# Shaping a minibinder against a protein tyrosine phosphatase

The binder covers a surface of this protein tyrosine phosphatase that is built mostly from loops, where exposed tyrosines lie beside small hydrophobic patches and glycine-rich backbone.

Target sequence: MSASLSHSSPRVLIVCLGNICRSPSAEAVFRKRAEDAGLAIEVDSAGTYGGHAGARPDARAQAAGERRGYDFSNIYARQITASDFSYFSHILAADKQNLADLSAICPAEHRHKIALLLSKSEGGEGQEVPDPYYGTEQGFEQVLDLVESACDAWLADVR

Starting minibinder, 68 residues: QRMTPEELAEAIAEILKHNPEDAVRQLTFPAYQMLRKGYSYEEIAEIFRRVGVDEETIRDAIEEAERQ

Here is the predicted structure of the unmutated complex.
């Protein structure tokens, strides 16, 4: 396993391409499940693409997550910044392209913080969260299933 | 797996229905993704024409995507 949330006061940044579908869903799930477990974890999300800055998450992602009880009300899209690599202790990429984009801009001293979101999931080395943007409602449900499983795996070392 | 032009146009039309504000901003993102996958300007423009987008909006979205 590449990384663990066993550090005191972890700060977790979840990253996808657009910061409107996958990483907002993951942020909402991580935040709720950490709160329910009484864990002091800071969670945020960002995209490698900057064109959505200030936008709300995709309406389809919000609808799917809200049906499961997750709260998207304070989530706004933004592009990852240089200061994010120093501030966050864990930077979790939704897919391998996101990982490659992050690796290309990440300072060497922070490279160890980067991992695939699904890297701790069962069977999980190299697994990706599929991009639901062009797909049907089932794609958004699949994202939530994968993110919930990943969240449980990451939080297990803190509990 | 690469979607056909028809599949892309249908998906983009559906996305625009759910997020109708600011068509240029809404189209810039799929244009950006297509550029990264190696689509030419003309291929992207043809897909957007299939969606029913006017030529000025198409141009603005693709040019913005090129700047990203």
């Amino acid at each position: 396993m590449s990384a663990s949330l066993s550090h005191s006061s972890p700060r977790v940044l979840i990253v996808c391409l657009g910061n409107i579908c996958r990483s907002p869903s993951a942020e909402a799930v991580f935040r709720k499940r950490a709160e329910d477990a009484g864990l002091a974890i800071e969670v945020d999300s960002a995209g490698t693409y900057g064109g959505h800055a200030g936008a709300r998450p995709d309406a389809r992602a919000q609808a799917a997550g809200e049906r499961r009880g997750y709260d998207f009300s304070n989530i706004y899209a933004r592009q990852i910044t240089a200061s994010d690599f120093s501030y966050f202790s864990h930077i979790l990429a939704a897919d391998k392209q996101n990982l490659a984009d992050l690796s290309a801009i990440c300072p060497a001293e922070h490279r160890h913080k980067i991992a695939l979101l699904l890297s701790k999931s069962e069977g999980g080395e190299g697994q990706e969260v599929p991009d639901p943007y062009y797909g049907t409602e089932q794609g958004f449900e699949q994202v939530l299933d994968l993110v919930e499983s990943a969240c449980d795996a990451w939080l297990a070392d803190v509990r | 797996q690469r979607m056909t032009p028809e599949e892309l146009a249908e998906a983009i039309a559906e996305i625009l229905k759910h997020n109708p504000e600011d068509a240029v901003r809404q189209l810039t993102f799929p244009a950006y993704q297509m550029l990264r996958k190696g689509y030419s300007y003309e291929e992207i423009a043809e897909i957007f024409r299939r969606v029913g987008v006017d030529e000025e909006t198409i141009r603005d979205a693709i040019e913005e995507a090129e700047r990203q």

The binder's first helix lies against target Y133 and Y134. Its second helix meets the same pair and extends across target L17, G18, I20, Y49 and H52. All structures and binding outcomes here are computed predictions, with no affinity measurements behind them. Each mutant is made from, and compared with, the current lead, which at first is the starting design.

## I15L

I15L is strongly disfavored by the calculation. In the first helix, both isoleucine and leucine rest against target Y133 and Y134, so the contacts do not explain the drop. Isoleucine branches closer to the backbone, and that shape may fit the rings better.

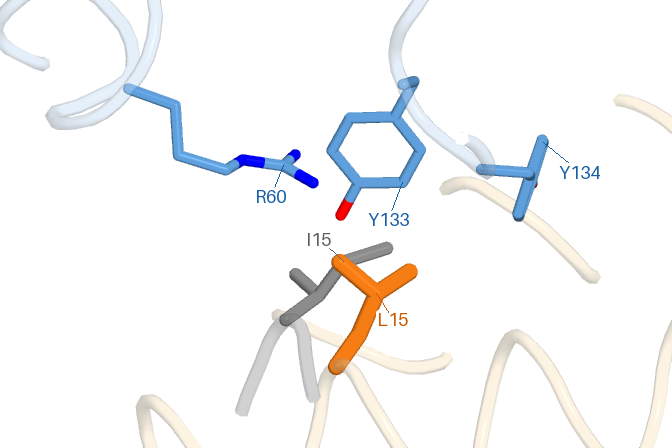
Binder I15L near target R60, Y133 and Y134, with the old side chain gray, the new one orange and target residues blue. Each close-up shows one of several predicted models, with close polar atoms joined by dashes; some don't hold up in repeat predictions, and the text doesn't count them.

## Q33F

Q33F ranks far worse. The glutamine, in the second helix, lies against target L17 and Y134 and hydrogen-bonds to Y134. Phenylalanine is bulkier and cannot make that bond, which may be why the mutant has no reliably modelled binding position.

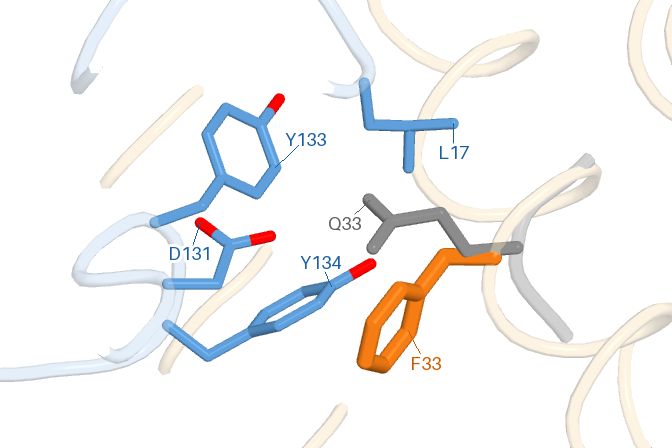
Binder Q33F with target L17, D131, Y133 and Y134.

## N19V

N19V is predicted to bind much more weakly. This loop asparagine only grazes target D58 and A59, and valine makes no lasting contact. So small a loss hardly explains the result, though branched valine may suit the loop's backbone poorly.

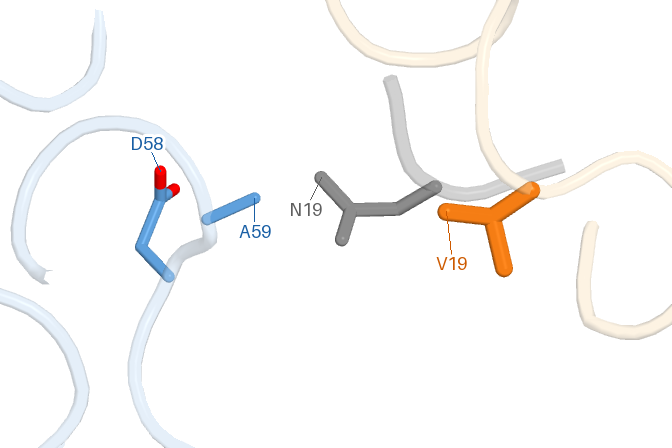
Binder N19V beside target D58 and A59.

## I15T and F29Y

Together, I15T and F29Y rank far worse. The smaller, polar T15 keeps target Y133 but loses Y134. In the second helix, F29 nestles among target L17, G18, I20, Y49, H52 and Y133, and tyrosine retains all but I20. Binder Q33 gains a hydrogen bond to target D131, and binder R36 now meets target Q97. Looser packing may outweigh these gains, but this mutant cannot separate the changes.

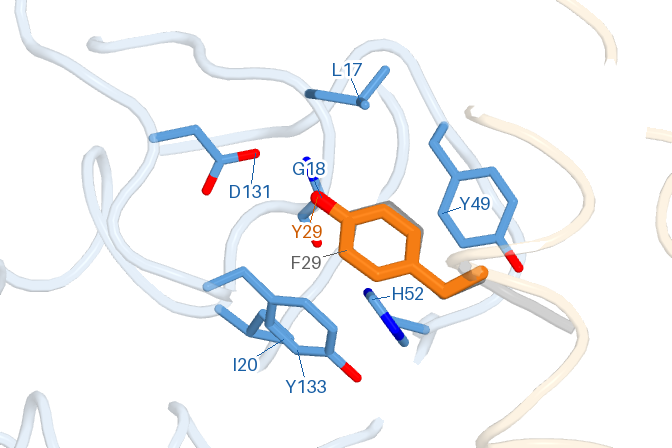
Binder F29Y among target L17, G18, I20, Y49, H52, D131 and Y133.

## M3L and R25L

The calculation disfavors M3L with R25L. Near the binder's N terminus, leucine touches target Y134 as methionine does. In the second helix, R25 leans on target H52 and hydrogen-bonds to the backbone of G51, H52 and A53, whereas leucine merely brushes G51. The lost bonds are the visible difference, but either change could be responsible.

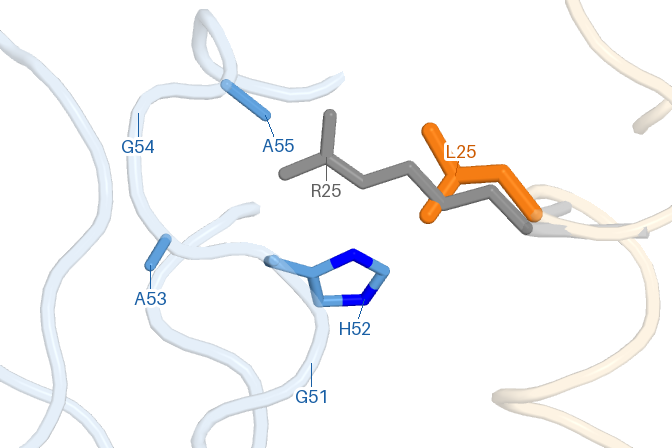
Binder R25L beside the target loop from G51 to A55.

## P30S

P30S ranks better and becomes the current lead. Proline in the second helix presses against target Y133 and Y134, while serine only skims them. The gains appear nearby: binder Q26 forms hydrogen bonds with target Y133, including one through backbone, and binder R25 reaches target A55. Proline lacks a backbone NH and can distort a helix, so removing it may let these neighbors settle against the target.

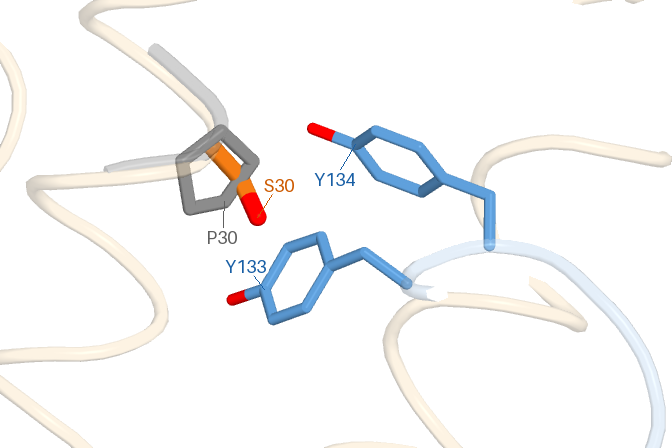
Binder P30S next to target Y133 and Y134.

## Q26N and R36N

Q26N with R36N is predicted to bind more tightly, and both changes join P30S in the current lead. Both lie in the second helix. The shorter N26 keeps the hydrogen bonds to target Y133 and adds close packing against it. N36 gives up arginine's salt bridge to target D101 and finds no steady partner.

Binder S30 now rests on target Y134, and binder R25 hydrogen-bonds to the backbone of target A53. A snugger fit around the tyrosines could explain the gain, although neither change is tested alone.

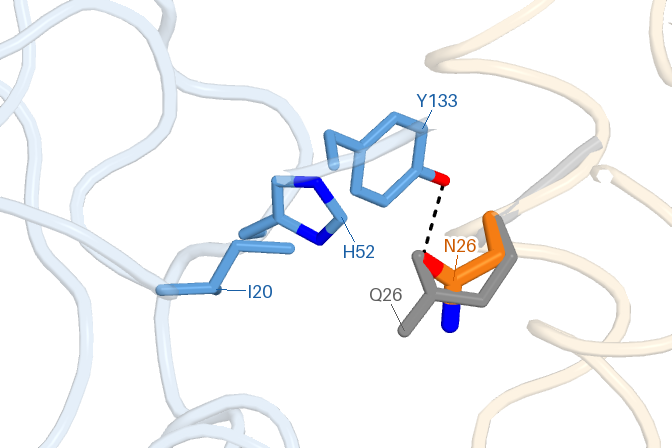
Binder Q26N with target I20, H52 and Y133.

## R25L

R25L alone ranks about level with the current lead and is not kept. Arginine lies against target H52 and A55 and bonds to the A53 backbone, while leucine just grazes G51, H52 and A55. Those arginine contacts therefore seem dispensable here. This casts suspicion on M3L in the earlier pair, though the lead has changed since then.

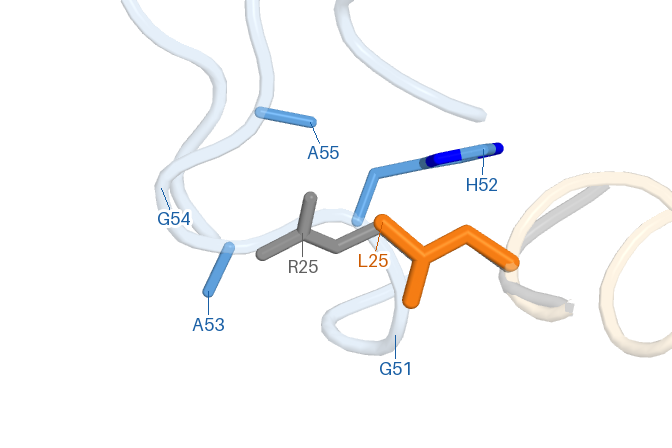
Binder R25L alongside target G51, H52, A53, G54 and A55.

## N19S and F29D

N19S with F29D is heavily disfavored, and the complex cannot be modelled with confidence. In the current lead, N19 rests on target D58 and hydrogen-bonds to it and to the A59 backbone. Serine may be too short to do the same, while aspartate puts a charge where F29 fills a largely hydrophobic patch. Either could undo the fit.

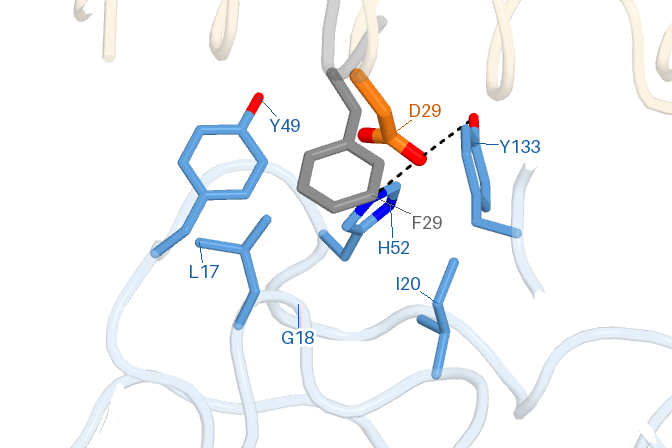
Binder F29D with target L17, G18, I20, Y49, H52 and Y133.

## I15A and N26I

Combining I15A and N26I gives much weaker predicted binding. A15 still reaches target Y133 but no longer Y134. I26 loses asparagine's hydrogen bonds and scarcely meets Y133, and binder S30 also parts from target Y134. Both changes loosen the hold on the tyrosine pair, so their shares of the loss are unclear.

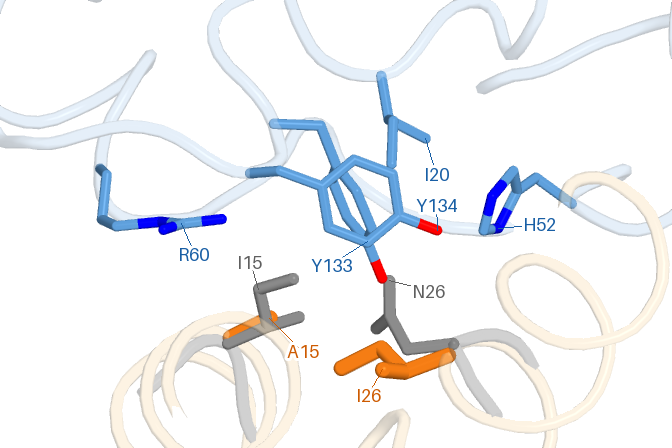
Binder I15A and N26I with target I20, H52, R60, Y133 and Y134.

## H18E

H18E leaves the ranking essentially unchanged, so the lead keeps histidine. At the end of the first helix, either side chain lies against target R60. Glutamate could pair with that positive charge, but no salt bridge appears in the model.

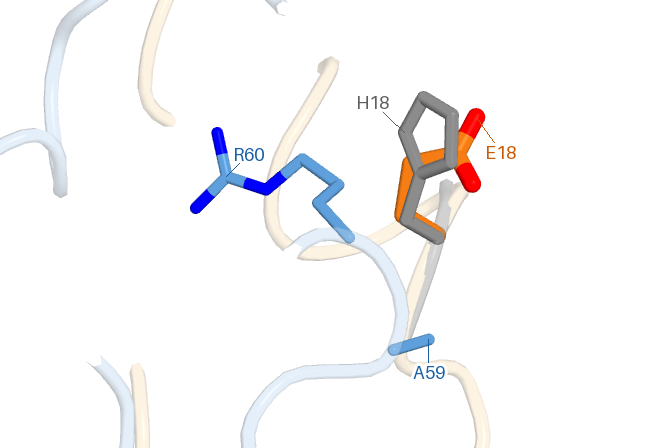
Binder H18E near target A59 and R60.

## N26R

N26R ranks worse. Arginine keeps the backbone hydrogen bond and the packing with target Y133 and also reaches target I20, while binder S30 gains a hydrogen bond to target Y134. However, asparagine's other hydrogen bond to Y133 disappears. A short, well-placed amide seems to suit this spot better than a long, charged chain.

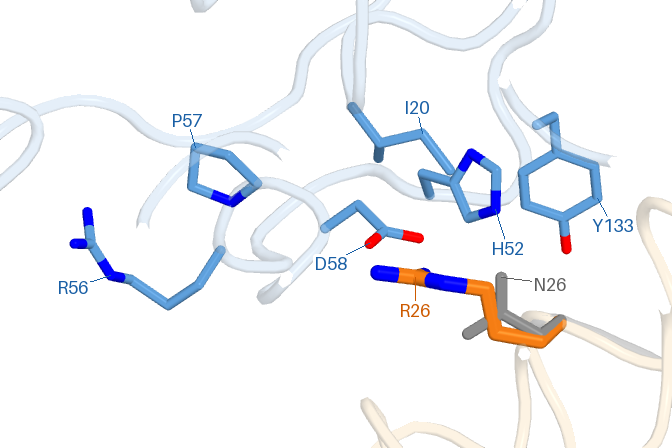
Binder N26R with target I20, H52, R56, P57, D58 and Y133.

## F29Y and Y32F

The calculation finds little difference when F29Y is paired with Y32F, and neither is kept. Y29 preserves phenylalanine's contacts and adds a hydrogen bond to the backbone of target G18. A turn further along the helix, F32 lies on target Y49 just as tyrosine does. The rings appear to matter more than their hydroxyls, though the changes could offset each other.

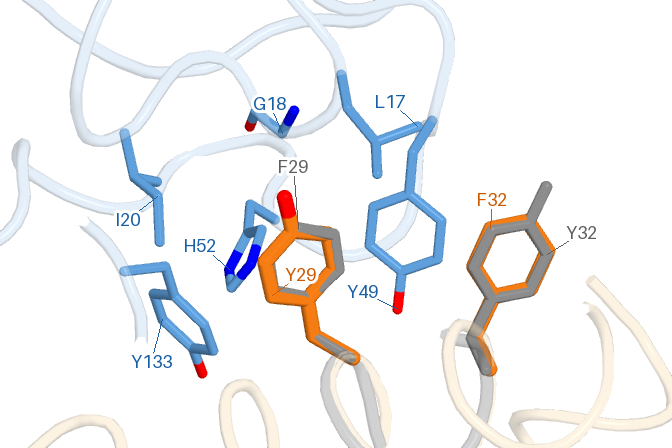
Binder F29Y and Y32F with target L17, G18, I20, Y49, H52 and Y133.

## Q68I

Q68I ranks about the same and is set aside. Glutamine and isoleucine both touch target Y49 from the binder's C terminus. A chain end is often mobile, which may limit the value of a more hydrophobic side chain.

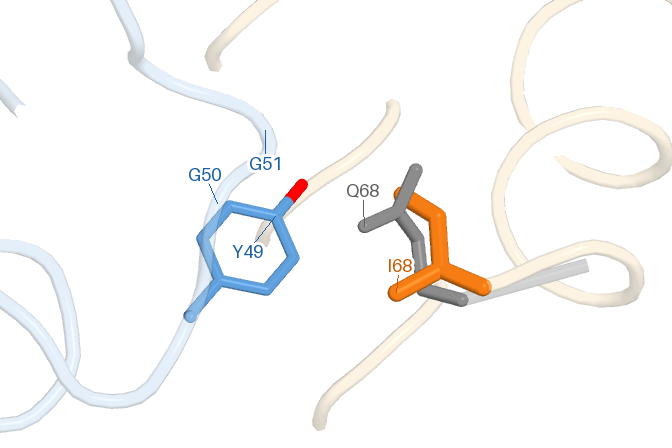
Binder Q68I beside target Y49, G50 and G51.

## F29E

F29E is predicted to bind far more weakly. Glutamate stays against target Y49, H52 and Y133, with hydrogen bonds to H52 and, through backbone, Y49. It loses L17, G18 and I20, however, and brings its negative charge close to target D131. Binder Q33 also loses its hydrogen bond to target Y134. Lost hydrophobic packing and charge repulsion probably outweigh the new bonds.

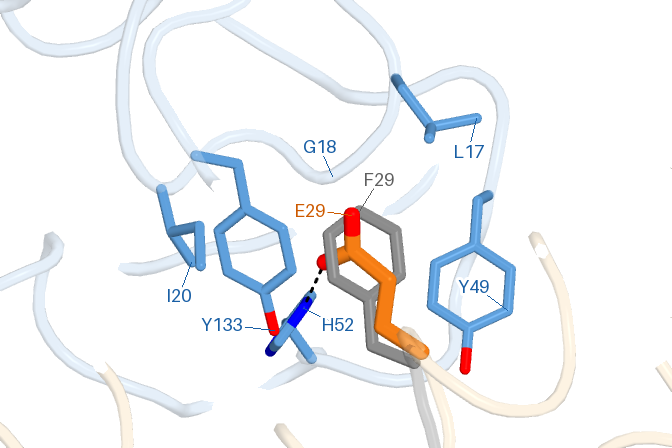
Binder F29E among target L17, G18, I20, Y49, H52 and Y133.

## L8F and N19D

L8F with N19D is disfavored. In the first helix, F8 meets target Y134 as leucine does. D19 loses asparagine's contacts with target D58 and A59, plausibly because the aspartates repel each other. Binder R25 trades its hydrogen bond to target A53 for one to H52, binder S30 bonds to target Y134, and binder N26 stops packing against target Y133. The larger ring at position 8 may also contribute to the loss.

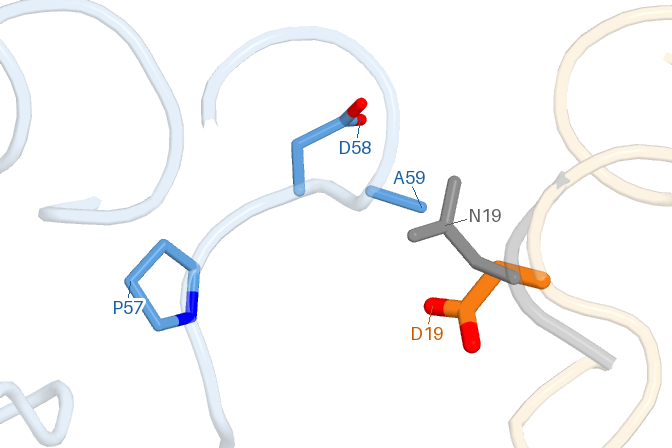
Binder N19D near target P57, D58 and A59.

## F29Y

F29Y on its own ranks level with the current lead, which stays as it is. Tyrosine keeps the phenylalanine contacts and again hydrogen-bonds to the backbone of target G18. The cost of burying a hydroxyl may cancel that bond's benefit. This tolerance points to I15T as the likelier problem in the earlier pair, although that mutant comes from a different lead.

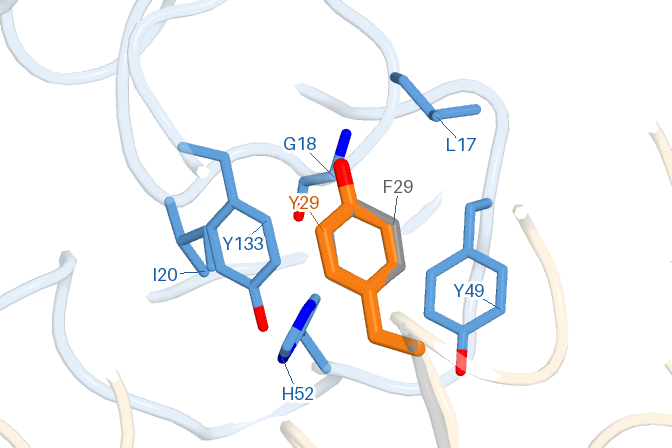
Binder F29Y with target L17, G18, I20, Y49, H52 and Y133.

## The final design

The best design carries Q26N, P30S and R36N. It ranks far better than the start, and its interface is predicted with confidence.

Final sequence: QRMTPEELAEAIAEILKHNPEDAVRNLTFSAYQMLNKGYSYEEIAEIFRRVGVDEETIRDAIEEAERQ

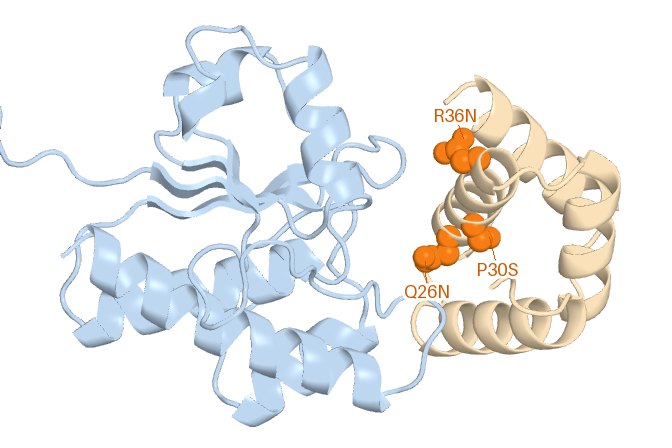
The final complex, with the target pale blue, the binder pale orange and side chains that differ from the start as orange spheres.

## What this target wants from a binder

The predictions favor an aromatic ring at binder position 29, filling the patch around target L17, G18, I20, Y49, H52 and Y133. Phenylalanine and tyrosine serve about equally, whereas an acidic side chain near target D131 is one to avoid.

They also favor a close fit around target Y133 and Y134: isoleucine at binder position 15, a short hydrogen-bonding asparagine at 26, serine over proline at 30, and glutamine over a bulky ring at 33. Even leucine is a poor substitute at 15. Binder M3, L8 and A11 complete the cover over Y134, though none is tested alone.

Beside target D58 and A59, the calculation prefers asparagine at binder position 19. Valine is disfavored there, and serine and aspartate appear only in pairs that rank worse. Binder positions 18, 25, 32 and 68 look more forgiving of the changes tried, and the salt bridge from position 36 is not needed for a better ranking. Extra contacts alone do not reliably improve predicted binding, so the first things to preserve are the aromatic anchor and the fit around the tyrosine pair.